# Shaping a helical minibinder against an AP2 domain-containing protein

A lysine stands out at one end of this binding site, offering a positive charge on a long, flexible stalk. Beside it lie phenylalanines and a largely nonpolar helix face. The target is an AP2 domain-containing protein from Gammaproteobacteria, and the binder is two helices joined by an acidic loop.

Target sequence: MYGISRIDDPFYYTFAWRVSLRRRGKTLVKNFPDKKHGGKGKALKLAKQYRDELVAKHPPITRSEVARKLQKNNKSGVSGVCRFASVYWLADGRQRKTWYWEAIWPTAPGQSETKRFSEKKFGKEGAFAMACHARELGLAKLKGVYWAAERGLLQA

Starting binder: SLERRLRFLRIMREALQEFLERLRERRRRGEDDEDDEDDEEDEKMAREFSQHYEEMEERLRRQ

Here is the predicted structure of the unmutated complex.
């Protein structure tokens, strides 16, 4: 059940549904005790309504939105290689923000491929190095692609 | 310039060598927080990409 968990703690006499969502660095939590809401089934129904309201009011940030923001700040100078952030929530409610470098290259008219490399795994420079070379290999596979170095028109 | 291109390639190669060294150190200590299968593919790519950066450096030096 998305954003909803069960509390069954007879030691503290706690029997409730918990709605828990993380948004923008904050945890949004509300409990729905069975006794307060007329039983386990009714408490769950109210928890689901609240969860749906909460999701509508606080939608998660899309990868596209974050990618657009970071592309404007990309200082790499390498076309098709950009730094992105991804924000997601762990099952225990903790939020994580991860950074990665993405390489994108065309494969056919109107088509492209991407590869991503995590900064946590490769380091900042390592992820960039992986992305740069992945793009170079992808471009090298293109048939009929006329990059400037191949034709000798670009000054070295 | 040639100097800028060689420095760029060296920095990229060295960054991948640092990743490979960190991965080797983790394995020596037995600290695995990630999926081993993912580490093998990532290691393979980092070795291949590092080799390609080295080859590009050598090609530039011969010019």
């Amino acid at each position: 059940m998305y954003g909803i968990s069960r509390i069954d703690d007879p030691f503290y006499y706690t029997f409730a549904w918990r709605v828990s969502l993380r948004r923008r660095g904050k945890t949004l939590v509300k409990n729905f005790p069975d006794k307060k809401h007329g039983g386990k089934g009714k408490a769950l129904k109210l928890a689901k309504q609240y969860r749906d309201e909460l999701v509508a009011k606080h939608p998660p940030i899309t990868r596209s939105e974050v990618a657009r923001k970071l592309q404007k700040n990309n200082k790499s100078g390498v076309s098709g290689v950009c730094r992105f952030a991804s924000v997601y929530w762990l099952a225990d409610g903790r939020q994580r923000k991860t950074w990665y470098w993405e390489a994108i290259w065309p494969t056919a008219p109107g088509q492209s491929e991407t590869k991503r490399f995590s900064e946590k795994k490769f380091g900042k420079e390592g992820a960039f190095a992986m992305a740069c070379h992945a793009r170079e290999l992808g471009l090298a596979k293109l048939k009929g692609v006329y990059w400037a170095a191949e034709r000798g028109l670009l000054q070295a | 310039s040639l100097e800028r291109r060689l420095r760029f390639l060296r920095i990229m190669r060295e960054a991948l060598q640092e990743f490979l060294e960190r991965l080797r150190e983790r394995r020596r200590r037995g600290e695995d927080d990630e999926d081993d299968e993912d580490d093998e593919e990532d290691e393979k790519m980092a070795r291949e990409f590092s080799q390609h950066y080295e080859e590009m450096e050598e090609r530039l030096r011969r010019q």

All structures and binding outcomes here are computed predictions rather than measurements. Each mutant is made from, and compared with, the best design so far, called the baseline. Residue numbers above 63 belong to the target, and lower ones to the binder unless stated otherwise.

## The Lys121 end and the Met130 face

What happens with tyrosine in place of Phe19 and arginine in place of Asp42?

Result: The mutant is predicted to bind worse. In the baseline, both residues lie against the target's Lys121 and Phe122, and Asp42 forms a salt bridge with the lysine. Arginine plausibly brings repulsion instead, but the mutant cannot be placed reliably, and tyrosine may also contribute.

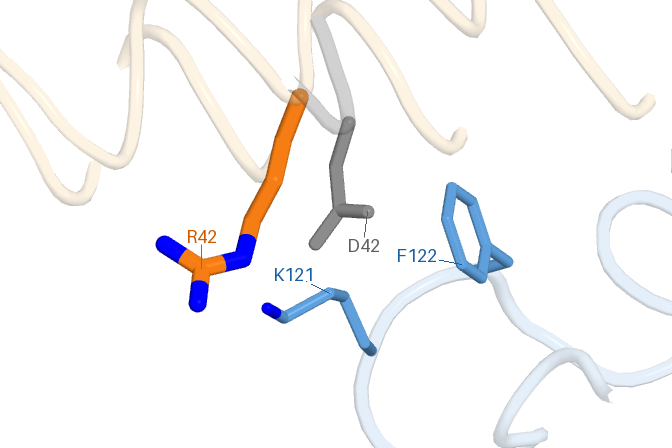
Arginine (orange) in place of Asp42 (gray), overlaid on the baseline pose, with target Lys121 and Phe122 in blue. Here and below, any dashes link polar atoms that lie close in one sampled model; the text follows the consensus of the predictions, so the two can differ.

How does the binder fare with arginine in place of Leu16 and glutamine in place of Met45?

Result: The predicted effect is negative. Leu16 covers the target's Gly126, Ala129 and Met130, while Met45 meets Lys115, Phe117 and Met130. No dependable pose emerges, but polar replacements probably suit this greasy patch poorly.

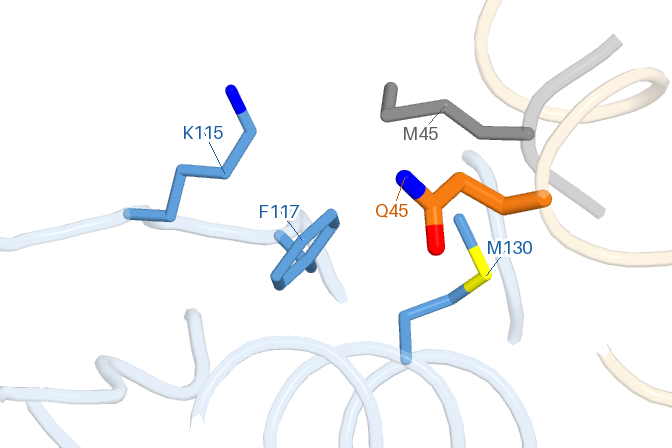
Glutamine in place of Met45, overlaid on the baseline pose near target Lys115, Phe117 and Met130.

What about serine in place of Ala15 and aspartate in place of Met45?

Result: A weaker binder is expected. Ala15 rests against the target's Glu125, and Met45 has largely nonpolar neighbours, among which a carboxylate would be costly to bury. That remains an inference, since the mutant's placement is uncertain.

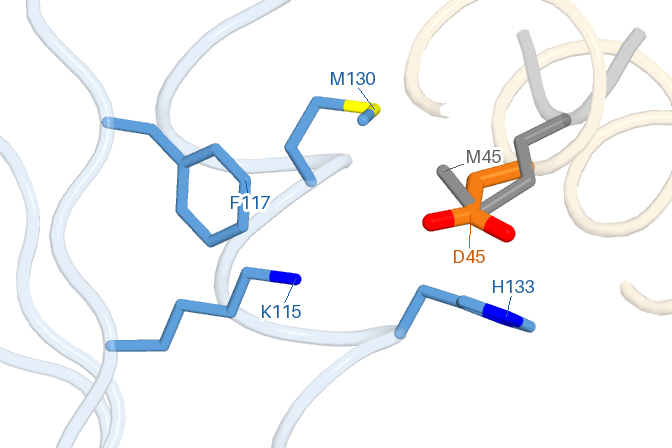
Aspartate in place of Met45, with target Lys115, Phe117, Met130 and His133.

What follows from leucine in place of Arg22 and arginine in place of Phe49?

Result: This pair is predicted to bind worse, with no clear docking position. Leucine cannot make Arg22's hydrogen bond to the Lys121 backbone. Arginine brings a charge where Phe49 nestles among Met130, His133, Ala134 and Leu137. Either could be responsible.

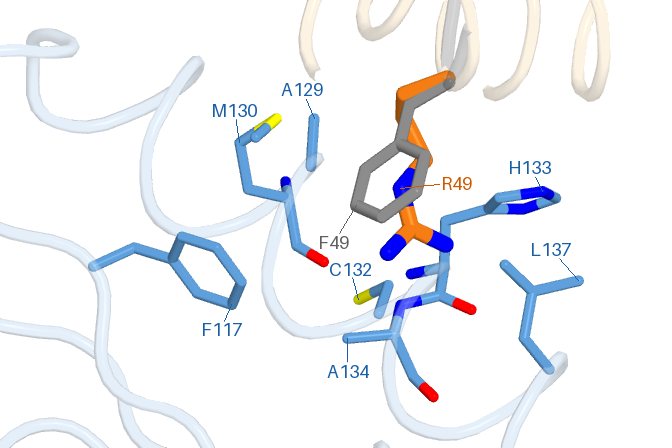
Arginine in place of Phe49, overlaid on the baseline pose near target Met130, His133, Ala134 and Leu137.

What is the effect of glycine in place of Asp38 and tyrosine in place of Phe49?

Result: The predicted effect is positive, and both mutations enter the baseline. Tyr49 keeps the phenylalanine's partners, while Gly38 gives up only a glancing contact with Lys121. The binder shifts, losing Phe8's contact with Phe128 and Arg22's hydrogen bond. These contacts do not explain the gain.

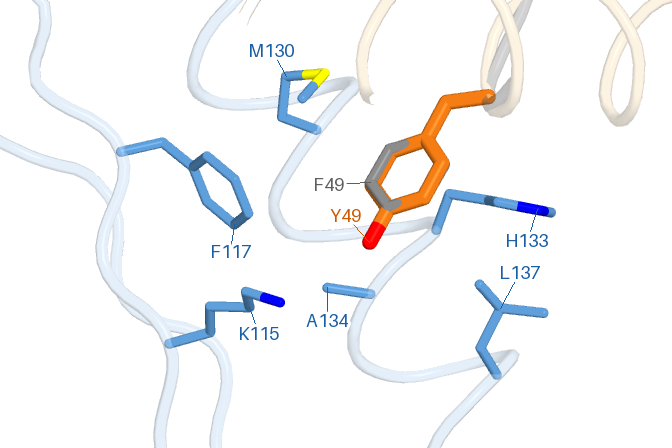
Tyrosine in place of Phe49, with the binders superposed near target Phe117, Met130, His133 and Leu137.

What comes of tryptophan in place of Asp42 and proline in place of Met56?

Result: The mutant is expected to be a far weaker binder. Tryptophan removes a salt bridge to Lys121 and adds bulk. Met56 only grazes His133, but proline could distort the second helix. There is no trustworthy pose to distinguish these explanations.

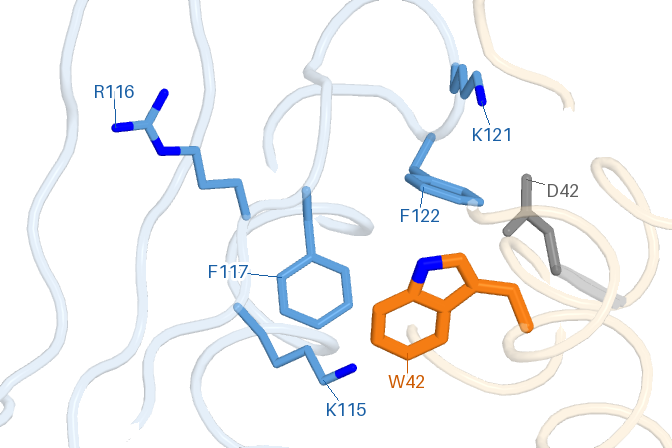
Tryptophan in place of Asp42, with target Phe117, Lys121 and Phe122.

## The helix face from Ala129 to Leu137

How does the design respond to alanine in place of Met12 and phenylalanine in place of Tyr53?

Result: It is predicted to bind far better and becomes the baseline. Position 12 moves from the target's Phe128 and Ala129 to Ala129 and Met130. Without its hydroxyl, position 53 loses a hydrogen bond to the Ala129 backbone and lies against Met130, His133 and Leu137.

As the binder shifts, Phe8 gains Phe128, Ala129 and Cys132, while Ala15 leaves Glu125 and Leu16 leaves Gly126 and Ala129. The smaller side chains may let the helices settle more snugly, though neither mutation can be credited alone.

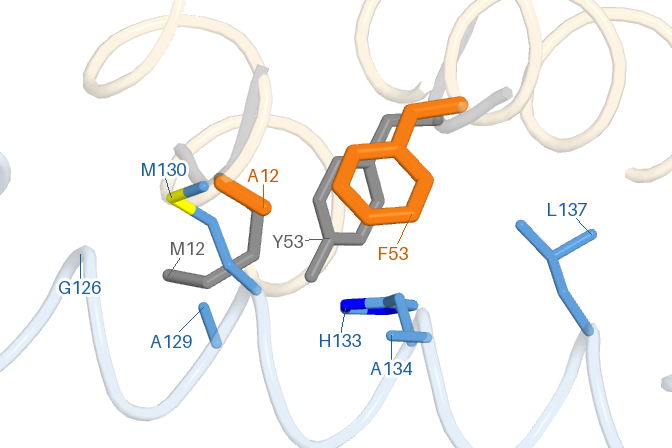
Phenylalanine in place of Tyr53 and alanine in place of Met12, with the binders superposed near target Ala129, Met130, His133 and Leu137.

What about isoleucine in place of Leu16 and arginine in place of Glu21?

Result: A stronger binder is expected, so both mutations are carried forward. Ile16 touches Met130 as leucine does, and position 21 has no lasting target contact either way. A shift brings the binder's Ala46 against Phe122, which may account for the gain.

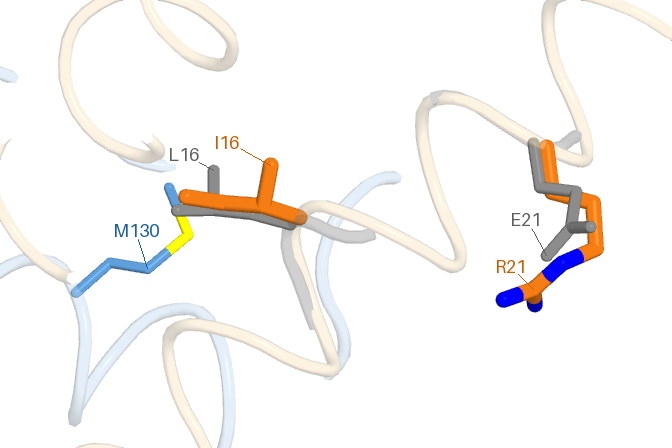
Isoleucine in place of Leu16 and arginine in place of Glu21, with the binders superposed and target Met130 shown.

## Around Phe122 and the binder's loop

What happens with methionine in place of Phe19 and isoleucine in place of Asp33?

Result: The predicted effect is strongly negative. Phe19 spans Lys121 and Phe122, whereas methionine reaches only Phe122. Asp39's salt bridge to Lys121 disappears, as do Ala12's contact with Met130 and Ala46's with Phe122, although Tyr49 gains Met130. Position 33 has no steady target partner, making the lost ring the likelier cause.

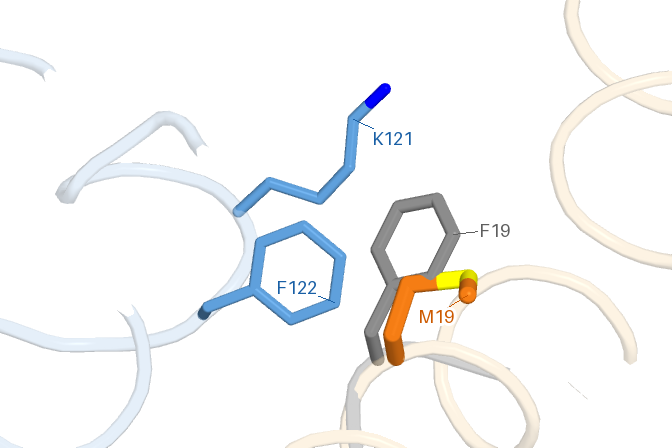
Methionine in place of Phe19, with target Lys121 and Phe122.

How does a mutant with proline in place of Asp32 and isoleucine in place of Glu40 compare?

Result: Predicted binding is about the same, and the baseline stays. Neither position engages the target steadily, before or after. The pose adjusts and Asp35 gains a salt bridge to Lys121, without evident net benefit.

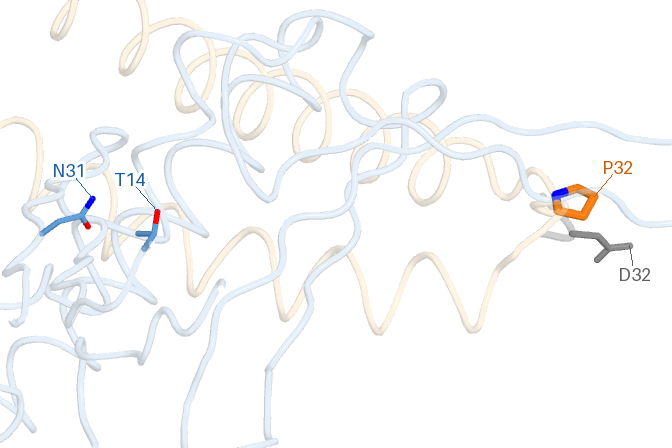
Proline in place of Asp32, with the target's Thr14 and Asn31.

What follows from serine in place of Ala15 and glycine in place of Asp36?

Result: The mutant is predicted to bind worse. Ala15 now fits against Phe122 and Gly126, which serine merely brushes, and Gly36 loses a faint contact with Lys121. Asp42, Met45 and Tyr49 gain contacts, but Arg5 loses its salt bridge to Glu136, and Phe8 leaves Cys132 and His133. A hydroxyl may suit this close nonpolar fit poorly, or glycine may loosen the loop.

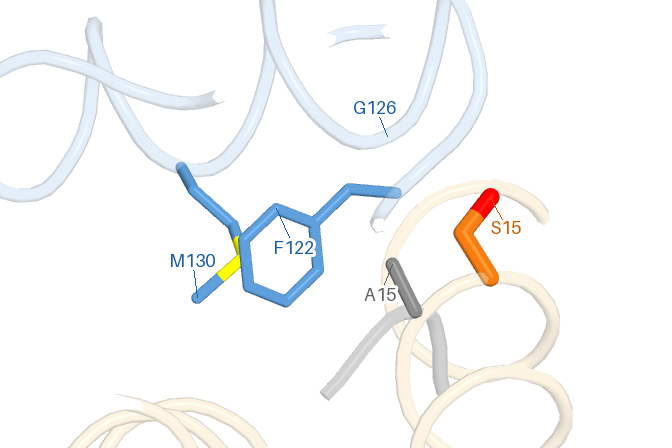
Serine in place of Ala15, with target Phe122, Gly126 and Met130.

## The aromatic contacts around His133

What is the effect of histidine in place of Phe8 and leucine in place of Asp32?

Result: A much weaker binder is expected. Phe8 covers Phe128, Ala129, Cys132 and His133, while the smaller, more polar histidine scarcely reaches Ala129. Ile11 and Ala12 also leave Ala129, and Arg5's salt bridge breaks. With position 32 making no steady contact, the pattern suggests that Phe8 anchors the first helix.

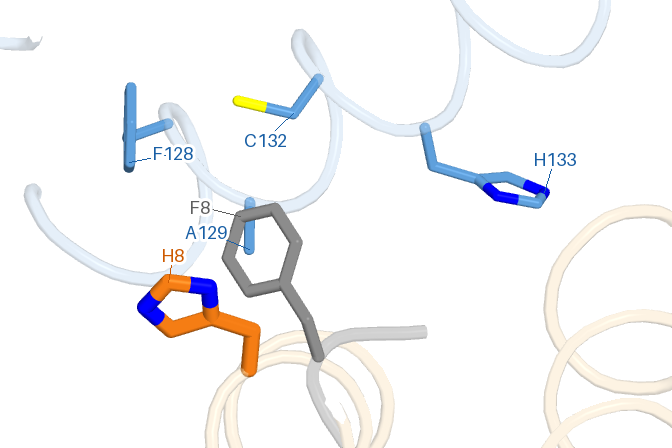
Histidine in place of Phe8, with target Phe128, Ala129, Cys132 and His133.

What comes of methionine in place of Ala12 and tyrosine in place of Phe53?

Result: Restoring these starting residues has a negative predicted effect. The binder adopts a different pose, with Met12 back on Phe128 and Ala129, and Tyr53 hydrogen bonding to the backbone of Ala129 and His133. Added hydrogen bonds apparently do not make up for the fit that the smaller pair allows.

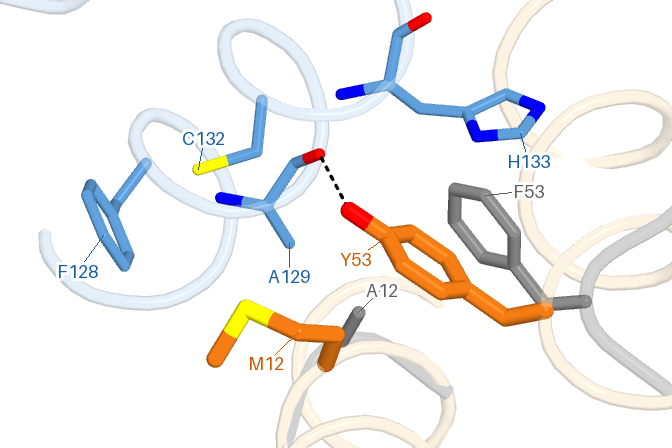
Tyrosine in place of Phe53 and methionine in place of Ala12, with the binders superposed near target Phe128, Ala129, Cys132 and His133.

How does the binder fare with threonine in place of Asp35 and glutamine in place of Tyr49?

Result: It is predicted to bind far worse. Tyr49 now stretches across Lys115, Phe117, Ala134 and Leu137. Glutamine instead meets Met130 and His133, hydrogen bonding to the Met130 backbone, and Met45 and Ala46 slip off Phe122. Asp35 only skims Arg96 and Lys120, so losing the broad ring probably matters more.

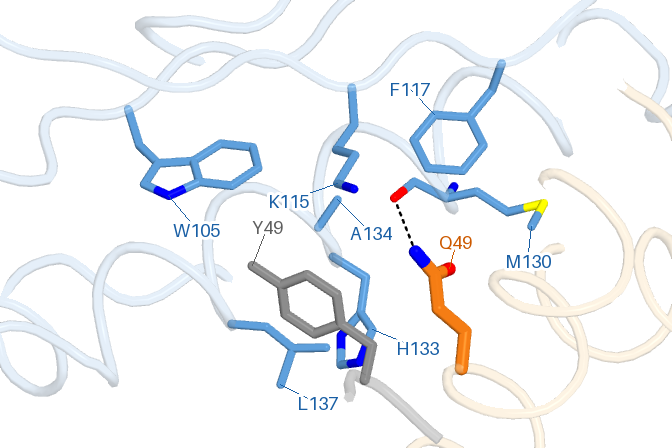
Glutamine in place of Tyr49, with target Lys115, Phe117, Met130, His133 and Leu137.

## The rims near Lys121 and Glu136

What about alanine in place of Leu9 and aspartate in place of Glu37?

Result: The predicted effect is negative. Both side chains shorten, and the binder loses Leu9's contact with His133 and Glu37's backbone hydrogen bond to Lys121. Met45 and Tyr49 gain contacts, but Arg5, Phe8 and Ile11 lose some, suggesting a less well seated first helix.

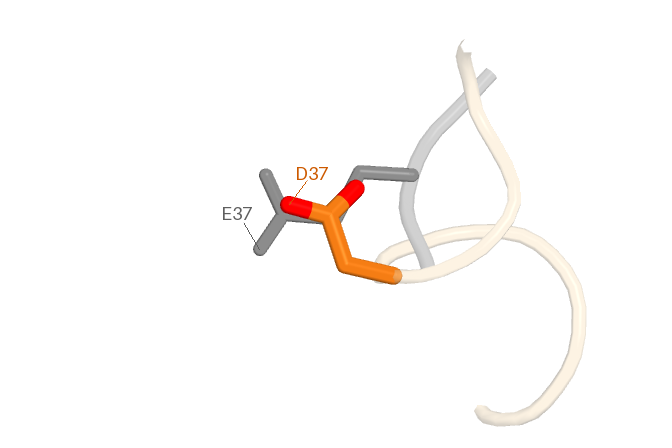
Aspartate in place of Glu37, with the binders superposed and no target residue near enough to draw.

What happens with leucine in place of Arg28 and alanine in place of Asp39?

Result: This mutant is expected to be a far weaker binder. Alanine removes Asp39's salt bridge to Lys121, while position 28 has no steady target contact. Arg5 also parts from Glu136, Ala12 from Met130 and Ala46 from Phe122. The lost charge pair may help hold the whole binder in register.

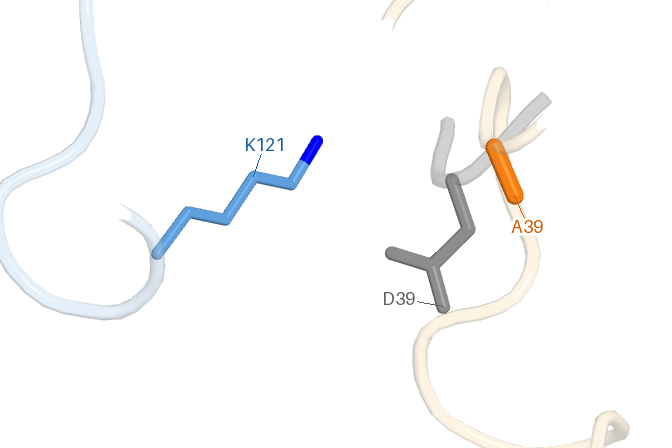
Alanine in place of Asp39, with target Lys121.

What follows from histidine in place of Glu37 and lysine in place of Met56?

Result: The pair is predicted to bind worse. His37 keeps only a light touch on Lys121, without the backbone hydrogen bond. Lys56 trades methionine's packing against His133, Glu136 and Leu137 for a salt bridge to Glu136. Arg5 loses its own bridge to that glutamate, and Phe8 and Leu9 leave His133, so the new pairing may add little.

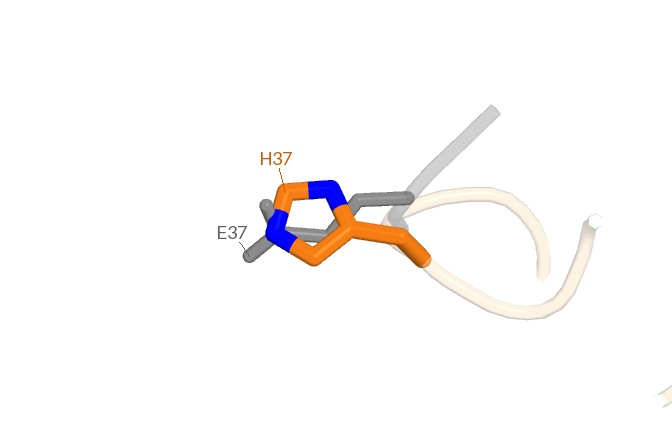
Histidine in place of Glu37, with the binders superposed and no target residue within drawing range.

How does the design respond to tryptophan in place of Phe19 and proline in place of Asp32?

Result: The predicted effect is large and negative. Tryptophan still meets Lys121 and Phe122, but the binder shifts, separating Arg5 from Glu136, Phe8 from His133 and Ala12 from Met130. Pro32 makes no steady contact and appears in an earlier neutral mutant, which points to the bulkier ring as the likely cause.

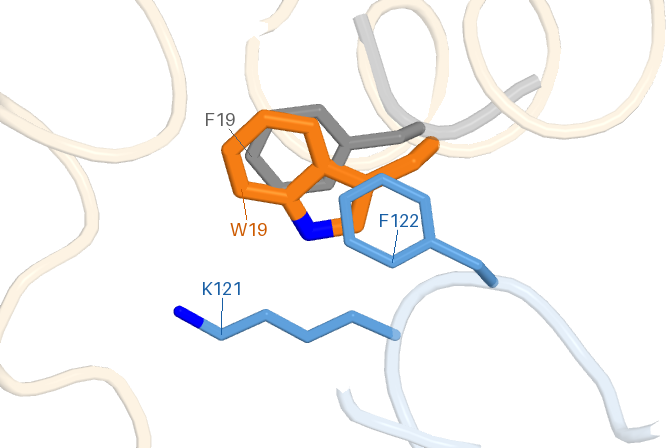
Tryptophan in place of Phe19, with the binders superposed near target Lys121 and Phe122.

What is the effect of glutamine in place of Gly38 and glutamate in place of His52?

Result: Predicted binding is essentially unchanged, and neither mutation is kept. Position 38 still only brushes Lys121. Glu52 retains the contact with Leu137 and adds a salt bridge to Lys141, perhaps offset by Asp42's lost packing against Lys121.

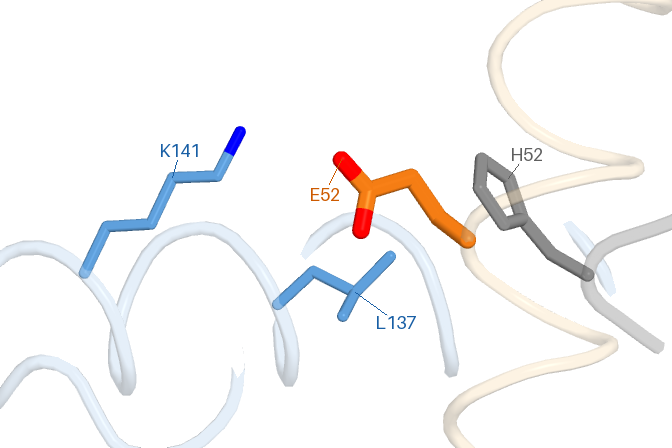
Glutamate in place of His52, with target Leu137 and Lys141.

## The whole interface

The best design is predicted to bind far better than the start, with a confidently modelled interface. It carries the mutations to Ala12, Ile16, Arg21, Gly38, Tyr49 and Phe53.

Final binder: SLERRLRFLRIAREAIQEFLRRLRERRRRGEDDEDDEGDEEDEKMAREYSQHFEEMEERLRRQ

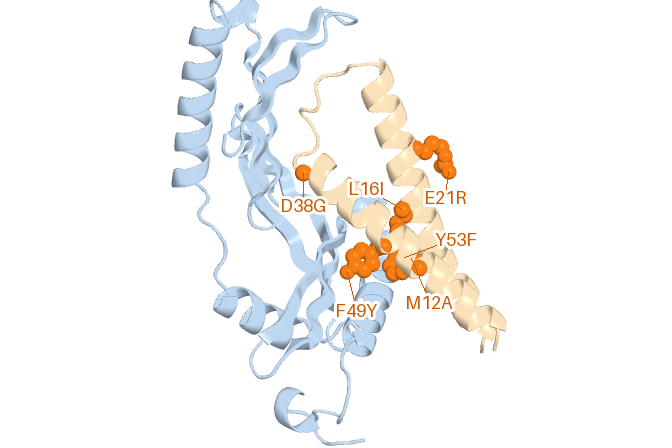
The final complex, with the target pale blue, the binder pale orange and side chains that differ from the start as orange spheres.

The predictions favor a nonpolar core with charge pairs at its ends, though paired mutations leave individual roles as inferences. Aromatic rings appear to carry the core: Phe8 near the target's Phe128 and Cys132, Phe19 on Lys121 and Phe122, Tyr49 between Phe117 and Leu137, and Phe53 on Met130 and His133. Among them, the favored side chains are small at positions 12 and 15, and larger and hydrophobic at 9, 16, 45 and 56. Asp39 and Asp42 pair with Lys121 at one end, and Arg5 with Glu136 at the other.

The predictions argue against polar or charged replacements in the core, methionine or tryptophan at position 19, removing the acids paired with Lys121, and proline within the second helix. An extra hydrogen bond or salt bridge is not expected to help when it comes at the cost of close packing.